Designing a minibinder against FliJ

Target, the flagellar protein FliJ from Bacillaceae: MAFHYSLQKVMEHKDREKSEAEKQYSDAIDQFETVATKLYETLKQKEDLQQRQVDQIGKGLPIAEIQHHEKLLTYLQKEIDSLQWQTQRARKMMTDKERLLVSKSIDVKKYERMKDIKYEEYKEQEKQEETKFLDEISVQQFVRR

Starting design, an 83-residue minibinder: SEIAELLPLLILLARLRRREVRKEIDVDDDDDDGDEEVEEIEEERSSVKERAKKLIRELIDDNGGGNGSTRVALEQVEDFFDP

The site runs along FliJ's helices, from Lys18 to Glu47 and from Gln88 to Lys109, mixing hydrophobic patches with charged side chains. The starting binder lays its first helix along this surface, while its third helix meets target Gln88, Arg91 and Met94. All structures and binding effects here are computed, not measured. Substitutions always refer to the binder, and each mutant is made from and compared with the best design so far.

The first mutant has tyrosine in place of both Ile11 and Phe80. The predicted verdict is destabilizing for binding. Ile11 lies against target Glu33 and Ala36, and Phe80 against target Arg91 and Met94. The mutant has no reliable placement, so its contacts are unknown. Added bulk at 11 or a hydroxyl at 80 could disturb these close fits.

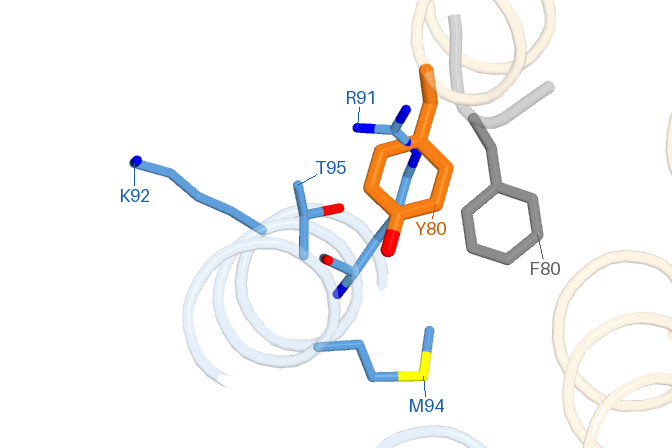
Tyrosine in place of Phe80, overlaid on the earlier pose near target Arg91, Met94 and Thr95, with the old side chain gray, the new one orange and target residues blue. Throughout, dashed lines are the polar contacts of just the one model drawn; the text goes by what most predictions agree on, which may be fewer bonds.

Consider glutamine in place of Ile25 and arginine in place of Gln76. The pair is predicted to hurt binding. Ile25 rests on target Lys18, Leu101 and Ser105, and Gln76 on target Gln88, but the mutant's position is uncertain. A polar amide may suit Leu101 poorly, and arginine may be repelled by target Arg91 nearby.

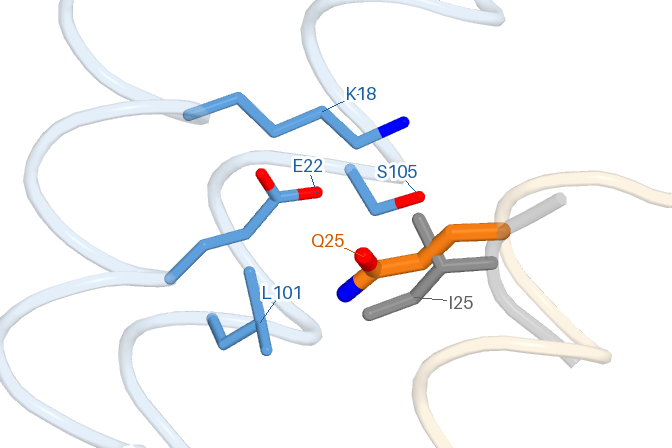
Glutamine in place of Ile25, overlaid on the earlier pose near target Lys18, Leu101 and Ser105.

Per the model, alanine in place of Ser1 with methionine in place of Ala14 probably leaves affinity about the same. Alanine loses serine's hydrogen bond to target Glu47, while methionine extends position 14's reach from target Phe32 to Ile29 and Glu33. Binder Ile3 and Leu10 gain contacts as Ala4 and Ile11 lose some. The gains and losses may cancel, and the starting design stays.

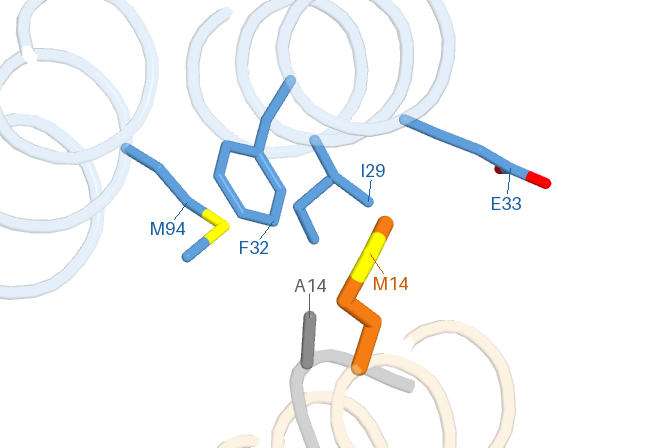
Methionine in place of Ala14, with target Ile29, Phe32, Glu33 and Met94.

With threonine in place of Glu24 and glutamate in place of Gln76, the target is predicted to be engaged about as well as before. Position 24 only grazes target Lys109 either way. Glu76 hydrogen-bonds to target Gln88 and forms a salt bridge and backbone hydrogen bond with Arg91. Exposed polar pairs compete with water, which may explain the lack of gain. Neither substitution is kept.

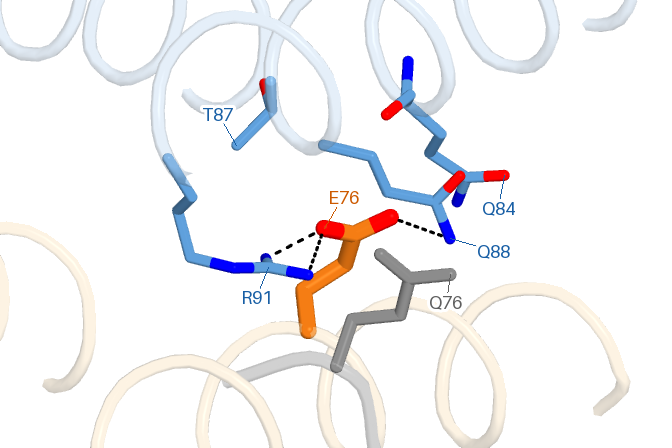
Glutamate in place of Gln76, with the old binder overlaid on the new pose near target Gln88 and Arg91.

Another mutant carries histidine in place of Arg22 and threonine in place of Ala73. The computed effect on binding is destabilizing. Arg22 forms a salt bridge with target Glu22, whereas Ala73 has no lasting target contact. No convincing complex emerges. Histidine is shorter and mostly uncharged, making loss of the bridge a plausible cause, though threonine could also disturb the third helix.

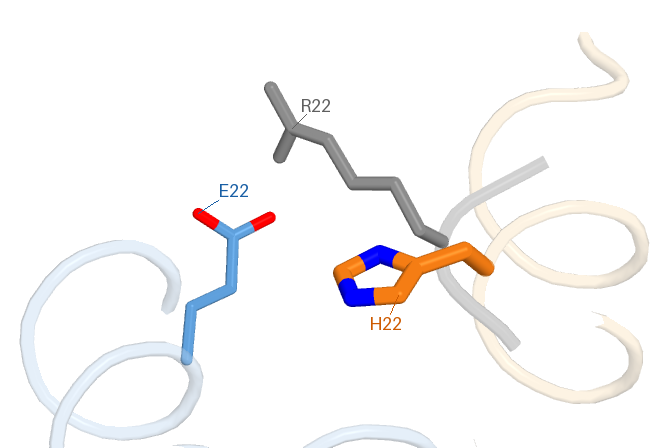
Histidine in place of Arg22, with target Glu22.

Take lysine in place of Ile11 and leucine in place of Arg17. Together they are expected to weaken binding, and the model cannot dock the mutant with confidence. Lysine puts a charge where isoleucine covers target Ala36, and leucine cannot reproduce Arg17's salt bridge with target Glu98. Either could be responsible.

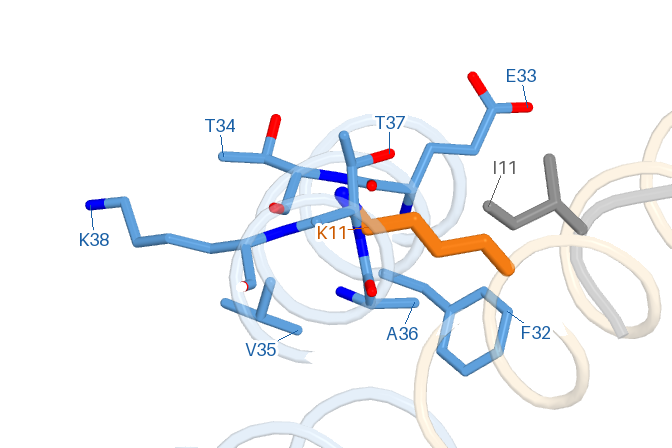
Lysine in place of Ile11, overlaid on the earlier pose near target Phe32, Glu33, Ala36 and Thr37.

Valine in place of Ile11 with proline in place of Asp79 probably lowers affinity, according to the model. The resulting pose is unreliable. Valine may be too short to cover target Glu33 and Ala36. Proline tends to break helices, and here it replaces a residue that shares a backbone hydrogen bond with target Arg91.

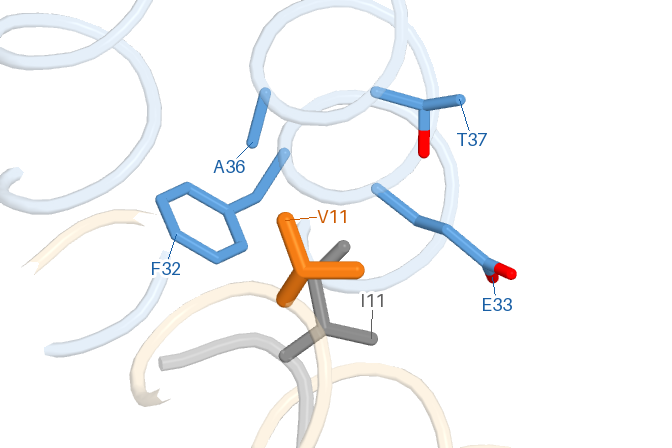
Valine in place of Ile11, with target Phe32, Glu33, Ala36 and Thr37.

With leucine in place of Ala4 and tyrosine in place of Arg18, the target is predicted to be engaged far better. Ala4 touches only target Tyr40, while leucine also reaches Leu43, Lys44 and Glu47. Tyr18 gives up arginine's hydrogen bond to target Ser26 and salt bridge with Asp30, and lies across Tyr25, Ser26 and Ile29. Binder Arg15 takes over the Asp30 bridge and also meets target Ile29. The likely benefit is more buried hydrophobic surface with the charge pairing preserved, though the two substitutions cannot be credited separately. This becomes the best design so far.

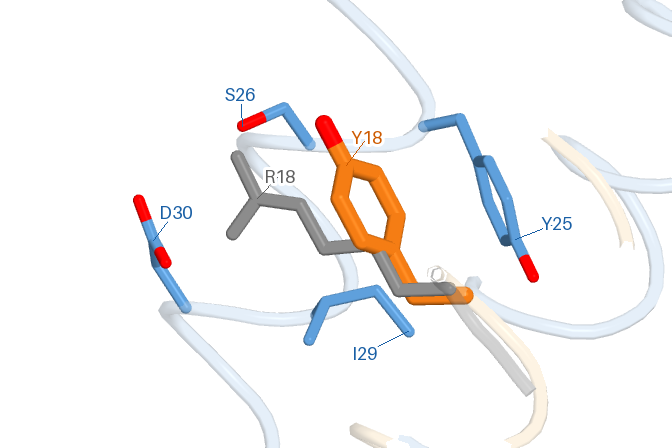
Tyrosine in place of Arg18, with target Tyr25, Ser26, Ile29 and Asp30.

The next mutant has leucine in place of Pro8 and methionine in place of Phe80. In the prediction, this destabilizes binding. Leu8 meets target Tyr40 just as proline does. Met80 keeps target Arg91 but loses Met94, suggesting that a flexible chain covers this patch less well than a flat ring.

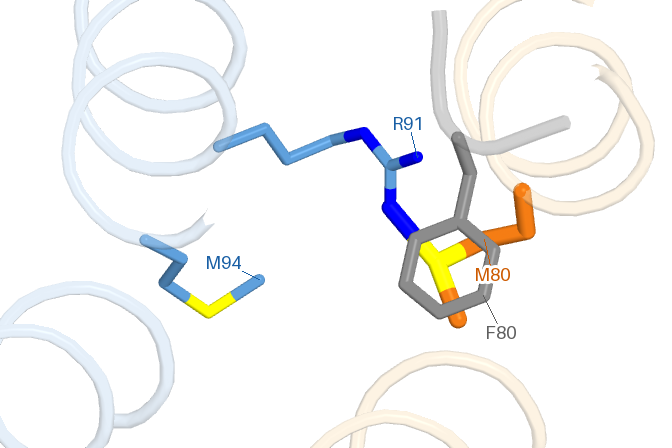
Methionine in place of Phe80, with target Arg91 and Met94.

Now consider glutamine in place of Arg15 and isoleucine in place of Tyr18. They are predicted to hurt binding badly, leaving no dependable pose. Neutral glutamine cannot form Arg15's salt bridges with target Asp30 and Glu33, and isoleucine lacks the ring that spans target Tyr25, Ser26 and Ile29. Weakening neighboring helical turns together may explain the size of the drop.

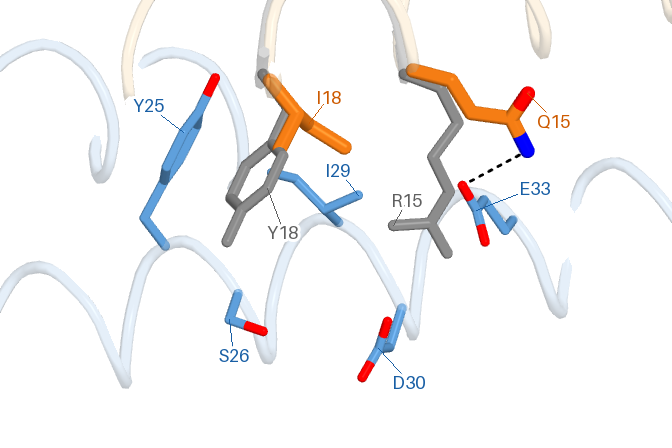
Glutamine in place of Arg15 and isoleucine in place of Tyr18, with target Tyr25, Ser26, Ile29, Asp30 and Glu33.

Per the model, glutamine in place of Leu7 with valine in place of Ile25 probably boosts affinity. Gln7 retains leucine's contacts with target Leu39 and Tyr40 and adds Leu43. Val25 keeps target Leu101, Ser105 and a backbone hydrogen bond to Lys109, and adds Val102. Binder Val27 gains a backbone hydrogen bond to that lysine, while binder Val72 leaves target Gln84. The smaller valine may let this end of the helix settle closer, although Gln7 could contribute too. Both substitutions are carried forward.

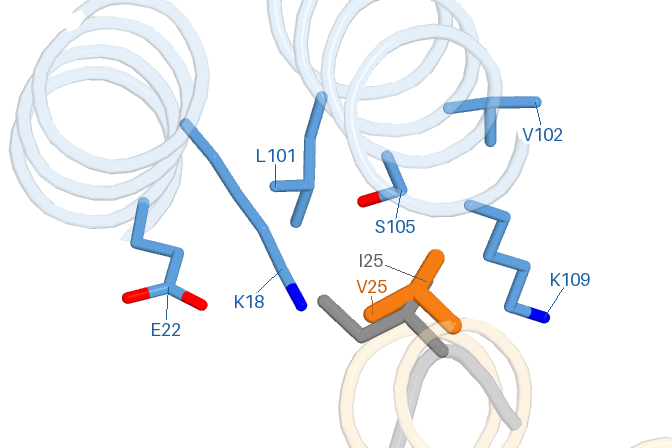
Valine in place of Ile25, with target Leu101, Val102, Ser105 and Lys109.

With leucine in place of Ile3 and methionine in place of Phe80, the target is expected to be engaged far worse. Ile3 leans on target Leu43, and Phe80 on target Arg91 and Met94, but the mutant cannot be placed reliably. Losing the ring is again a suspect. The earlier Met80 mutant still docked, however, so the different branching of Leu3 may matter as well.

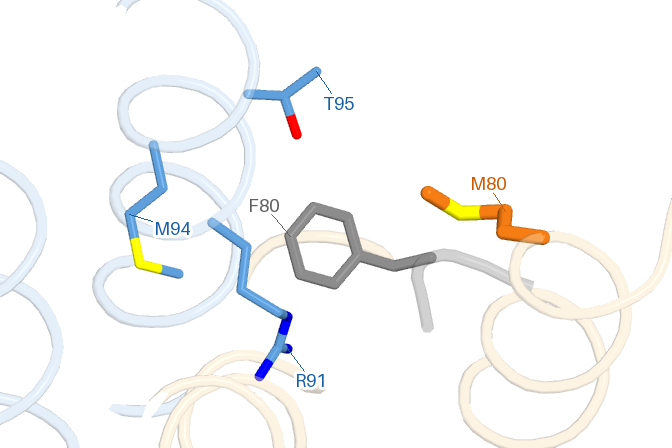
Methionine in place of Phe80, overlaid on the earlier pose near target Arg91, Met94 and Thr95.

A further mutant puts tryptophan in place of Leu4 and lysine in place of Arg15. The predicted verdict is strongly destabilizing, with no trustworthy pose. Tryptophan may be too large for leucine's seat among target Tyr40, Leu43, Lys44 and Glu47. Lysine keeps the positive charge but lacks arginine's broad guanidinium group, which may be needed to bridge target Asp30 and Glu33 together.

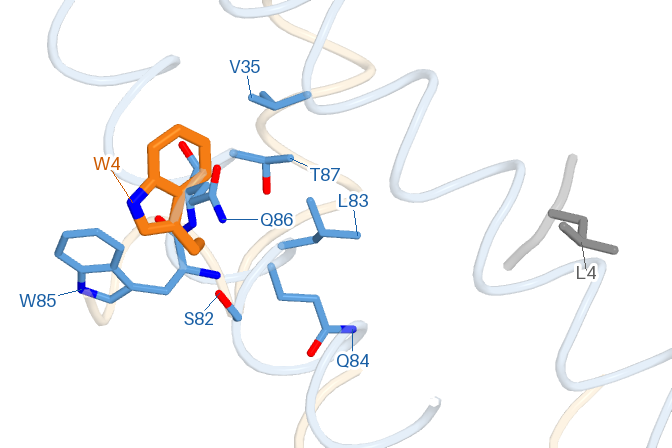
Tryptophan in place of Leu4, overlaid on the earlier pose, with target Val35 and Ser82 through Thr87.

Take serine in place of Gly68 and asparagine in place of Ser69. They make essentially no difference to predicted binding. Both positions lie in the third helix and have no persistent target contact before or after, which probably explains the tolerance. The best design so far is unchanged.

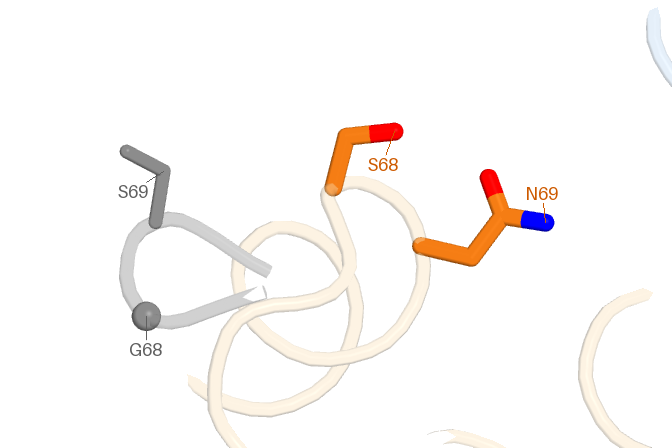
Serine in place of Gly68 and asparagine in place of Ser69, with the old binder overlaid on the new pose and no target residue close enough to draw.

Asparagine in place of Leu4 with leucine in place of Arg22 probably lowers affinity sharply, the model suggests. The complex is again poorly defined. Small, polar asparagine is unlikely to match leucine's coverage of target Tyr40 and Leu43. Leucine at 22, like histidine earlier, gives up the dependable positive charge facing target Glu22.

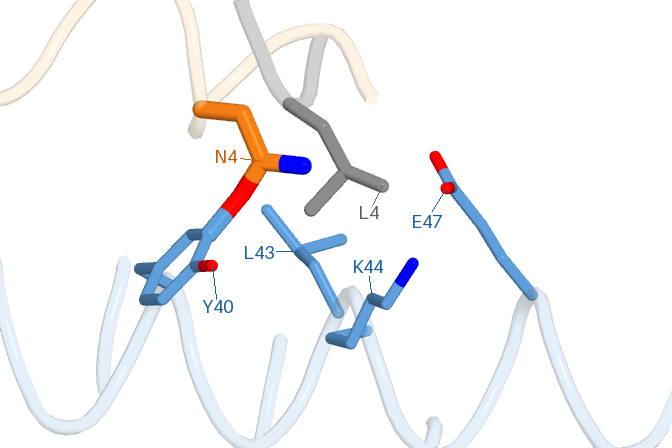
Asparagine in place of Leu4, with target Tyr40, Leu43, Lys44 and Glu47.

With tyrosine in place of Leu10 and methionine in place of Phe80, predicted engagement of the target is far worse, and no pose is convincing. Leu10 sits against target Phe32, where tyrosine may crowd the interface. Phe80's ring is also gone from target Arg91 and Met94. Every Met80 mutant fares worse, though each carries another substitution.

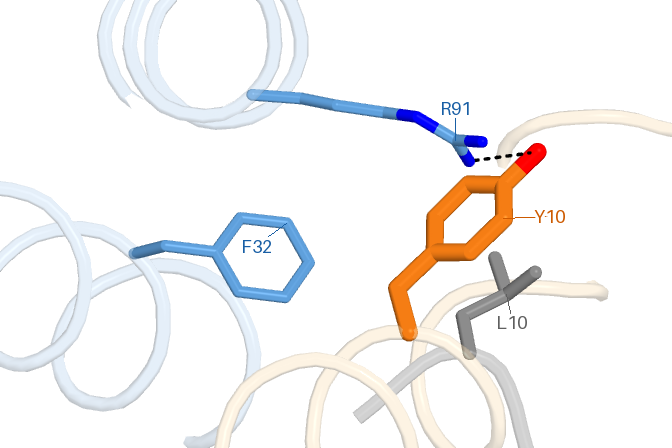
Tyrosine in place of Leu10, with target Phe32 and Arg91.

The best design overall carries Leu4, Gln7, Tyr18 and Val25. It is predicted to bind far better than the starting design, with a confidently modelled interface.

Final sequence: SEILELQPLLILLARLRYREVRKEVDVDDDDDDGDEEVEEIEEERSSVKERAKKLIRELIDDNGGGNGSTRVALEQVEDFFDP

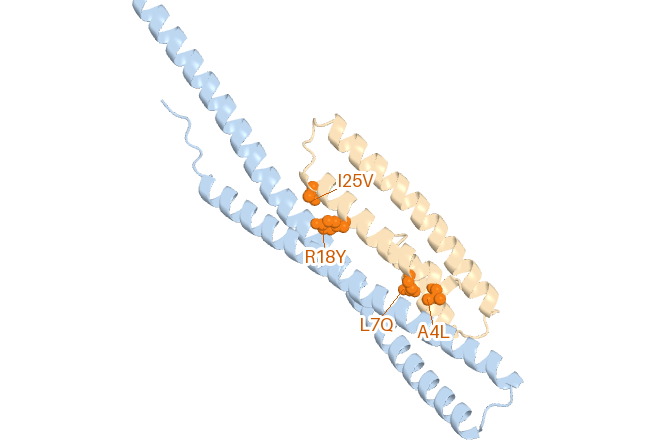
The final complex, with the target pale blue, the binder pale orange and side chains that differ from the start as orange spheres.

The predictions favor a long binder helix with closely fitted hydrophobic side chains along its length. Leucine suits position 4, by target Tyr40 and Leu43, with Ile3 and Gln7 alongside. Leu10 and Ile11 cover target Phe32 and Ala36, an aromatic ring at 18 spans target Tyr25 and Ile29, and a compact valine at 25 meets target Leu101 and Val102. From the third helix, phenylalanine at 80 is favored against target Arg91 and Met94.

The predictions also favor arginines facing the target's acids: binder Arg15 with Asp30 and Glu33, Arg17 with Glu98, and Arg22 with Glu22. They argue against replacing those arginines or Ile11, putting a very bulky or small polar residue at 4, or altering the ring at 80. Extra polar contacts at 76 and changes at 68 and 69 bring no evident gain. Because all substitutions come in pairs, each single-position preference remains an inference.